Researcher: A tyrosine on a helix, with aliphatic side chains and acids for neighbours, marks this site on 6-carboxy-5,6,7,8-tetrahydropterin synthase. The binder is a nanobody, numbered sequentially along its chain rather than by an antibody scheme.

The target sequence is: MAEVIIKRKLSFSASHRLHSKHLSDAENLNIYGKCNNFHGHGHNYYATIALKGGVDQKTGMVYNLSDVKKVMEEVITGQLDHKNLDLDVDYFKDNPSTAENIAIVIWDLIKETPIGKYLYSVELIETDNNSVVYMGE

The starting nanobody is: QLQLVESGGGLVQAGGSMRLSCAASGSNNAVIMGWHRQAPGKQRELVAAILGEVPFYDDSVKGRFTISRDNTKNTVYLQMNSLKVEDTAVYYCARKDLSNEFKVYWGQGTQVTVSS

Backbone model:
Amino acid sequence: MAEVIIKRKLSFSASHRLHSKHLSDAENLNIYGKCNNFHGHGHNYYATIALKGGVDQKTGMVYNLSDVKKVMEEVITGQLDHKNLDLDVDYFKDNPSTAENIAIVIWDLIKETPIGKYLYSVELIETDNNSVVYMGE
Amino acid sequence: QLQLVESGGGLVQAGGSMRLSCAASGSNNAVIMGWHRQAPGKQRELVAAILGEVPFYDDSVKGRFTISRDNTKNTVYLQMNSLKVEDTAVYYCARKDLSNEFKVYWGQGTQVTVSS
């Protein structure tokens, strides 16, 4: 059976401040620079979910992309879109809202849905030049 | 601390129906609520999940099982119809929030046995 990776992408917008409770104010400013501004800033993020699996002989699909869309809308749009990540998302009250951690949150939520067993990667594009890919573990 | 209690399991003949309930005590800020099952000698597998008001099902149960929620009772249900012997398993409810611990909260499980 051929194994195929299918992908679906969506966008969301959110605001945040990069700040760690585990660092001094000087360390936060040095590491995060402008992203440490107390009043925060925002991004238009693009999230891509990759699913890997065998192509079903009857349907010709790894998984129905309409169902993938619905999961992504509830997980990503429903939890993150138009939010201040640090103030509105409990995970980020104690963890910096870095692109890495946002990708991990998306992965973790998708894993608790029926498409999770196919989940290969979460890619998050934060800016034109900055992206992360999380593949679990 | 969130505690989850399943009820409604038992013995049923193939082709029959059964409804499982999962009541939560404590705060319910869960983003995802779901049901998993573990058959003898197999790994625990997700059966159904509900995100907000939108249900999602594993292909093995689609069309036969229905997940629903009652927010006034802080309870999630799994209606299982057209039961098959291969549905025999311990069924666990699970809830996931966006806490800083990445923790899935599990119930103790309820046995569902489908006899031929």

Modeller: That tyrosine is the target's Y91, and the nanobody's CDR3 loop lies against it. All the structures and binding outcomes here come from computation, and none is measured. Each round is compared with the parent, meaning the best design so far.

Researcher: What does the swap V31N do in CDR1?

Modeller: It is expected to hurt. The binder's V31 rests against target Q79 and L109, and with asparagine the nanobody has no reliable placement. A polar amide probably makes a poor partner for the leucine.

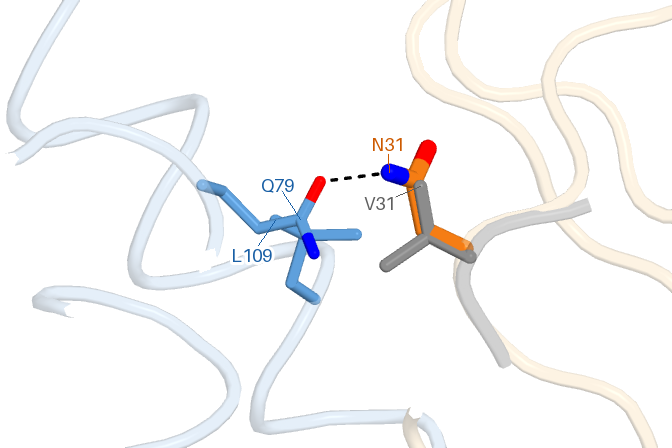
V31N beside target Q79 and L109, with the old side chain in gray, the new one in orange and target residues in blue. In every panel, a dashed line is a polar contact in that particular model; the discussion ignores those that don't recur across predictions.

Researcher: And S99M, in CDR3?

Modeller: Computed binding goes down. The binder's S99 only grazes target Y91, and the methionine variant has no trustworthy pose, so the contacts don't explain the loss.

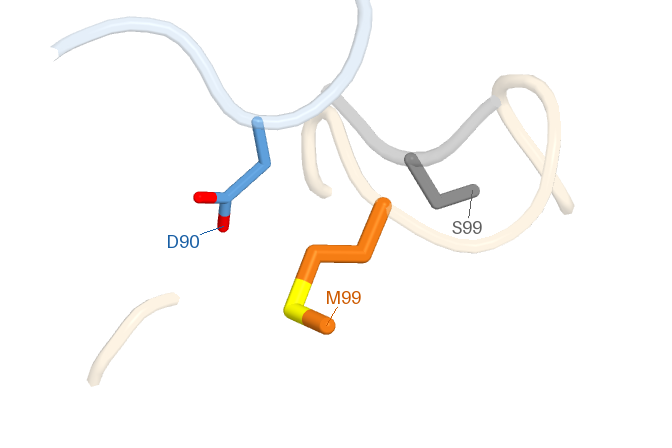
S99M, shown with target D90.

Researcher: What about N100E and F102G together, also in CDR3?

Modeller: The pair is favored by the calculation and becomes the parent. The binder's N100 hydrogen-bonds to target D94, whereas E100 sits against that acid with a like charge. Binder F102 covers target Y91, I104, V105 and D108, while glycine just brushes Y91. Elsewhere, framework L46 gains contact with target E112. These mostly look like losses and don't account for the result. Glycine may let the loop settle more comfortably, but neither swap can be credited alone.

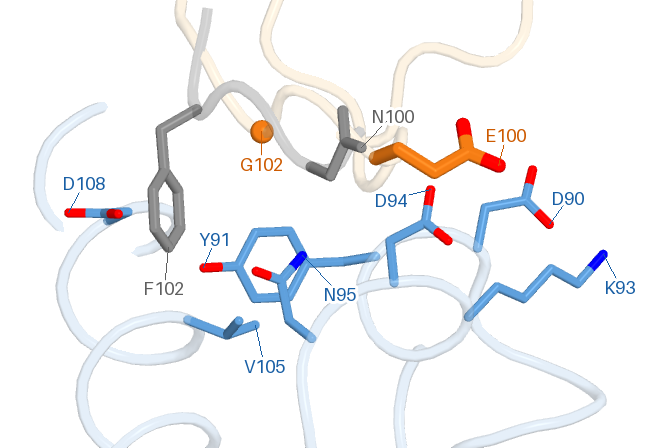
N100E and F102G among target residues including Y91, D94, V105 and D108.

Researcher: On that parent, how do the CDR3 swaps G102V and V104F fare?

Modeller: That variant is a far poorer predicted binder. In the parent, G102 lightly touches target Y91 and the binder's V104 leans on target E112. With both enlarged, no dependable complex emerges. Crowding is plausible at either position.

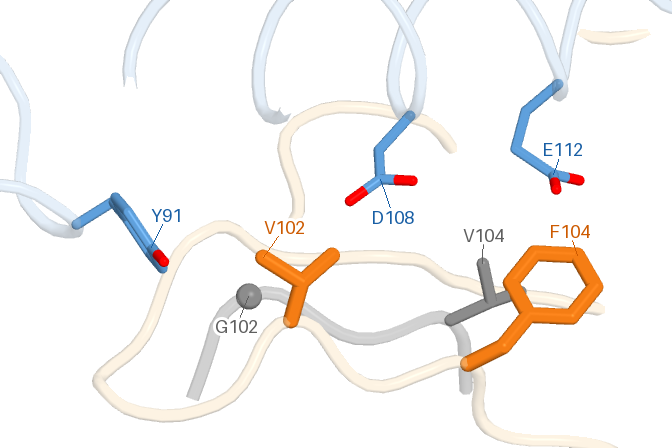
G102V and V104F with target Y91, D108 and E112.

Researcher: Suppose I32M in CDR1 comes with F56H in CDR2.

Modeller: Computed binding drops sharply. The binder's I32 meets target L109 and E112, and its F56 lies across target K70, V71, E74 and P114. The variant cannot be placed with confidence. Methionine is more flexible and histidine smaller and more polar, so either could loosen the nonpolar packing.

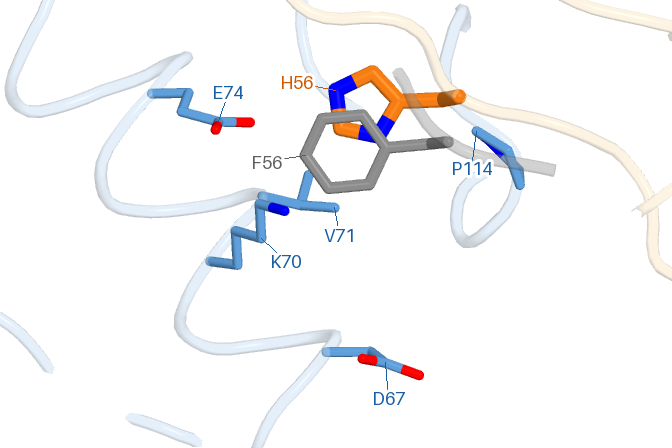
F56H with target D67, K70, V71, E74 and P114.

Researcher: How about Y57F in CDR2 with K96V in CDR3?

Modeller: Together they are disfavored by the calculation. Binder residue 57 loses only a faint touch on target Y63. The binder's K96 stretches along target D108, L109 and E112, while valine reaches only E112, and binder I32 and L46 both lose that glutamate. Removing a long, positive side chain from between acids seems the likelier cause, though this round doesn't isolate it.

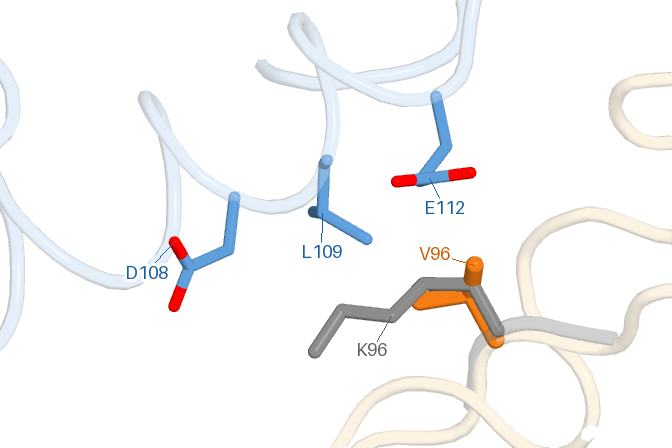
K96V beside target D108, L109 and E112.

Researcher: What happens with I32L alone?

Modeller: The nanobody is predicted to bind much more weakly. Its isoleucine fits against target L109 and E112, but leucine yields no convincing pose. Since the two are isomers, the position appears to care about shape, perhaps about branching next to the backbone.

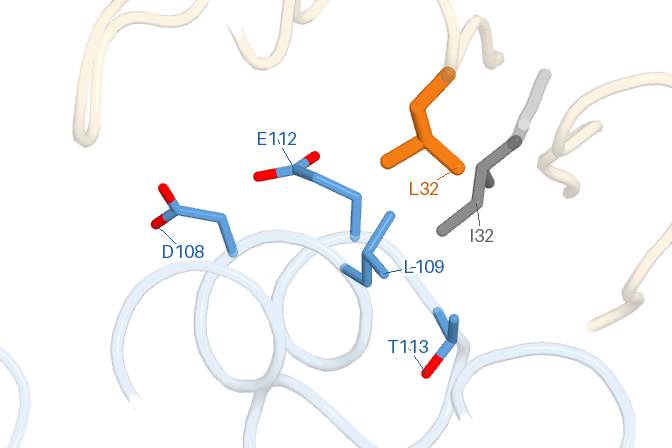
I32L with target D108, L109, E112 and T113.

Researcher: And A49L in CDR2, paired with E100K in CDR3?

Modeller: The combination is expected to hurt. Leucine presses on target T113 and P114, which alanine hardly reaches, and lysine keeps the contact with target D94 without the like charge. Binder L51 also gains target V71. However, binder L46 loses target E112 and T113, and the salt bridge from binder D58 to target K117 breaks. The local gains may come at the cost of the surrounding fit.

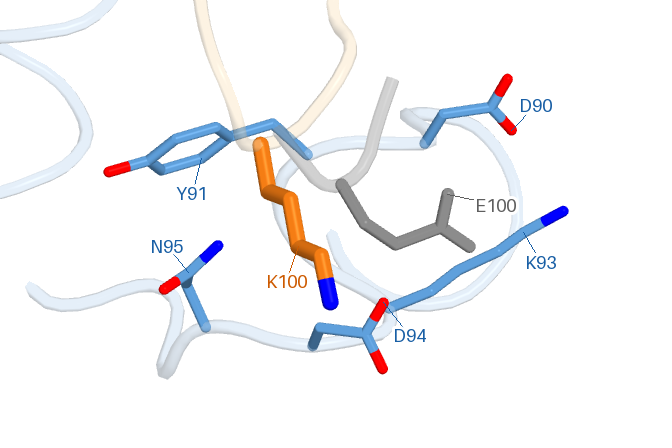
E100K near target D90, Y91, K93, D94 and N95.

Researcher: What does L98F do in CDR3?

Modeller: It is strongly disfavored by the calculation, leaving no credible pose. The binder's L98 nestles among target Q79, V89 and L109, while its backbone hydrogen-bonds to that of target Y91. A rigid ring may be too bulky to preserve this arrangement.

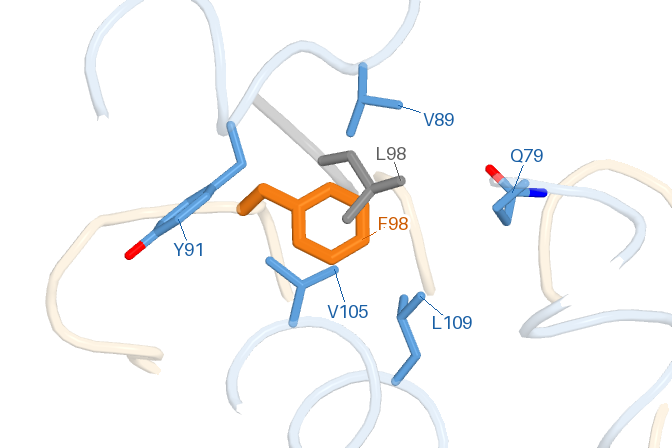
L98F among target Q79, V89, Y91, V105 and L109.

Researcher: In CDR2, what comes of D58Y?

Modeller: Computed binding falls a long way. The binder's D58 forms the salt bridge to target K117, and with tyrosine the placement becomes uncertain. A neutral ring cannot supply that charge pairing, and its bulk may add to the cost.

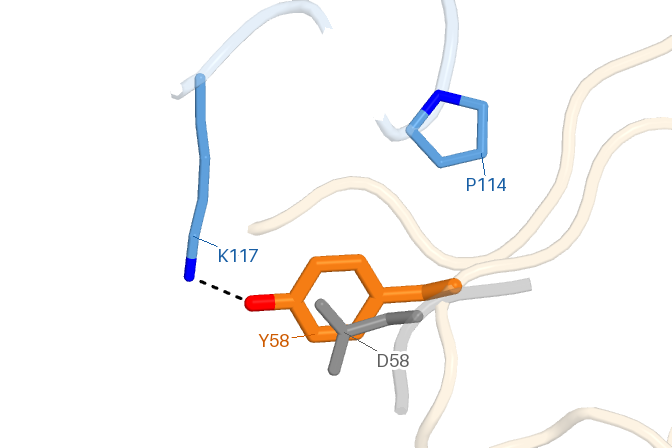
D58Y with target P114 and K117.

Researcher: And D58K at the same position?

Modeller: It gives a poorer predicted binder than the parent. The lysine finds no stable partner and the nanobody shifts. Its I32, L51 and V54 pick up target T113, V71 and D67 respectively, but its V31 loses target Q79, and both V31 and I32 leave target L109. Both replacements remove the acid facing target K117, which suggests that the salt bridge helps hold the pose.

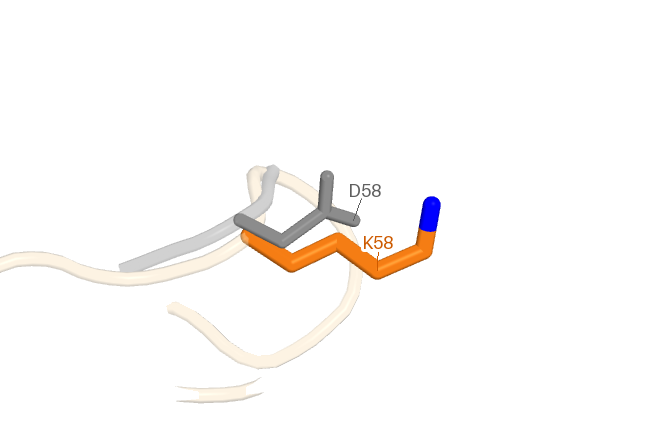
D58K, with the old binder laid onto the new pose and no target residue near enough to draw.

Researcher: Staying in CDR2, what about L51S?

Modeller: This variant is predicted to bind more tightly, and the swap is carried forward. Leucine lies against target E74 and T113, while serine keeps the E74 contact and adds a hydrogen bond to it. Binder I32 gains target V75, although binder V31 loses target L109. A small hydroxyl probably suits the carboxylate better than a greasy side chain does.

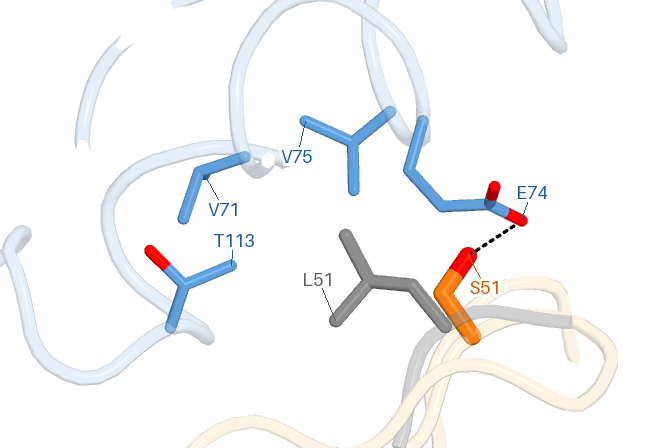
L51S beside target V71, E74, V75 and T113.

Researcher: How does E101V fare in CDR3?

Modeller: Computed binding goes up, so this swap joins the parent. Glutamate scarcely meets target Y91, whereas valine settles against target Y91, I104 and V105. The backbone of binder G102 also gains a hydrogen bond to target D108. The benefit probably comes from covering the hydrophobic patch that F102 occupies in the starting nanobody.

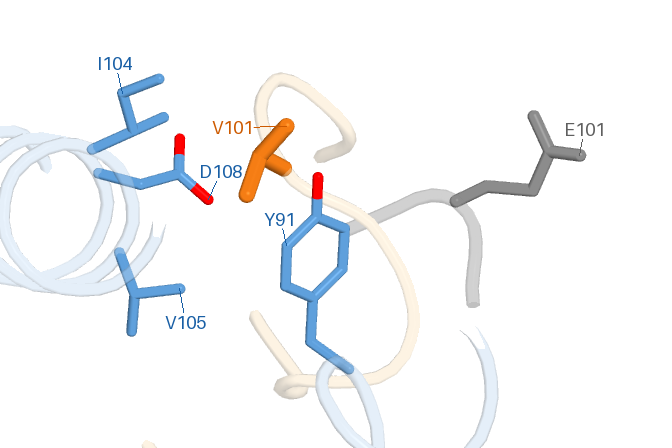
E101V with target Y91, I104, V105 and D108, the old binder laid onto the new pose.

Researcher: What if F56I in CDR2 is combined with E100V in CDR3?

Modeller: That design is predicted to bind more weakly. Isoleucine keeps target V71 and P114 but lacks the ring's reach to K70 and E74. Binder residue 100 only skims target Y91 and D108 in either form. The backbone of binder G52 gains a hydrogen bond to target E74, binder V101 trades target V105 for D108, and binder I32 loses target V75. The contacts point toward the missing ring, without separating the two swaps.

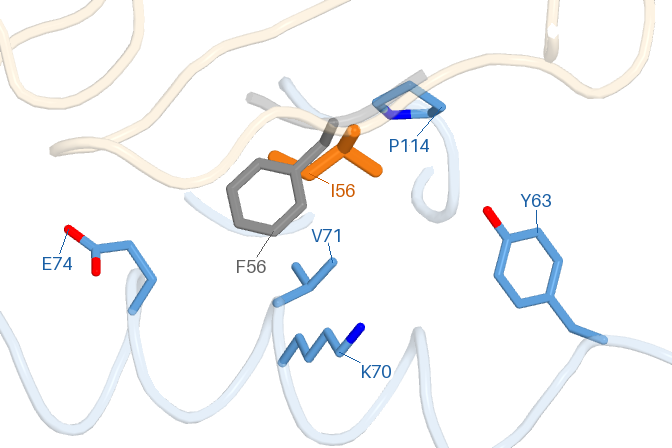
F56I among target Y63, K70, V71, E74 and P114.

Researcher: Back in CDR1, what does I32W do?

Modeller: It is expected to hurt badly. Isoleucine touches target V75, L109 and E112, while tryptophan, for all its size, keeps only E112. Binder L46 loses that glutamate, and binder V101 exchanges target V105 for D108. As with leucine, the likely trouble is a shape that doesn't fit the space.

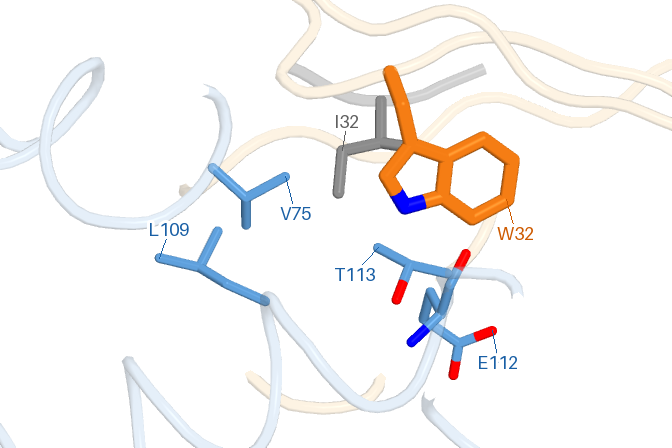
I32W with target V75, L109, E112 and T113.

Researcher: And the CDR3 charge reversal E100R?

Modeller: Computed binding is about the same, and the parent stays. Glutamate and arginine both make only glancing contact with target Y91 and D108, so the charge here seems to matter little in this parent.

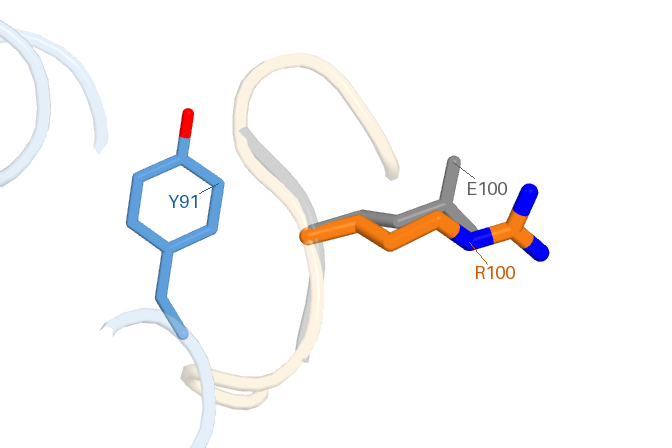
E100R near target Y91.

Researcher: What about G52N in CDR2?

Modeller: The calculation shows no real preference, so glycine is kept. Either residue sits at the fringe of target E74, and the amide adds no new interaction.

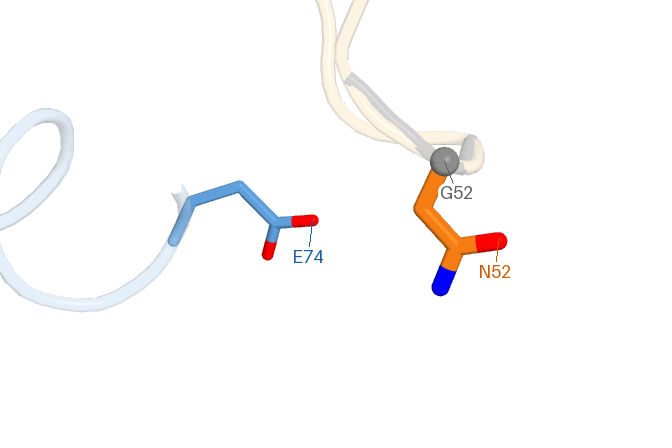
G52N beside target E74.

Researcher: Which design comes out best overall?

Modeller: The one carrying L51S, N100E, E101V and F102G. It is a far better predicted binder than the start, with a confidently modelled interface.

Its sequence is: QLQLVESGGGLVQAGGSMRLSCAASGSNNAVIMGWHRQAPGKQRELVAAISGEVPFYDDSVKGRFTISRDNTKNTVYLQMNSLKVEDTAVYYCARKDLSEVGKVYWGQGTQVTVSS

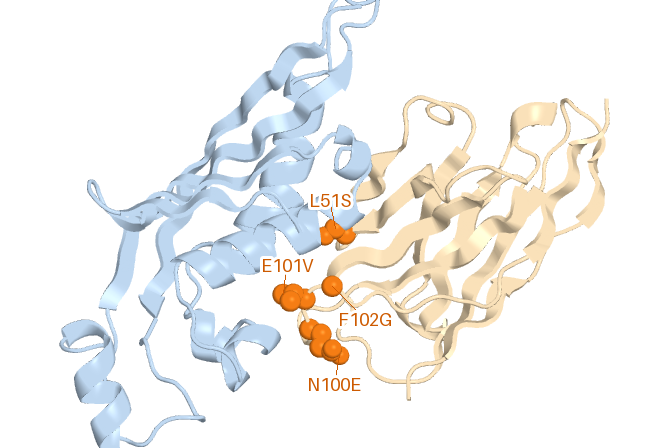
The whole final complex, with the target in pale blue, the binder in pale orange and the side chains that differ from the start as orange spheres.

Researcher: So what does this target want from a binder?

Modeller: The predictions favor closely fitted nonpolar side chains. On the binder, that means isoleucine at 32 against target V75 and L109, leucine at 98 beside the backbone hydrogen bond to target Y91, and valine at 101 on target Y91, I104 and V105. Valine is preferred to asparagine at 31. Phenylalanine at 56 and glycine at 102 also look useful, though that evidence comes from paired swaps.

Around this core, the predictions favor complementary polar partners: aspartate at 58 for target K117, serine at 51 for target E74, and probably lysine at 96 for target D108 and E112. Framework K62 also pairs with target D67, but no swap tests it. Binder positions 52 and 100 tolerate asparagine and arginine respectively.

The changes to avoid, as modelled, are reshaping residue 32, putting a ring at 98 or methionine at 99, enlarging 102 and 104 together, and removing the acid at 58.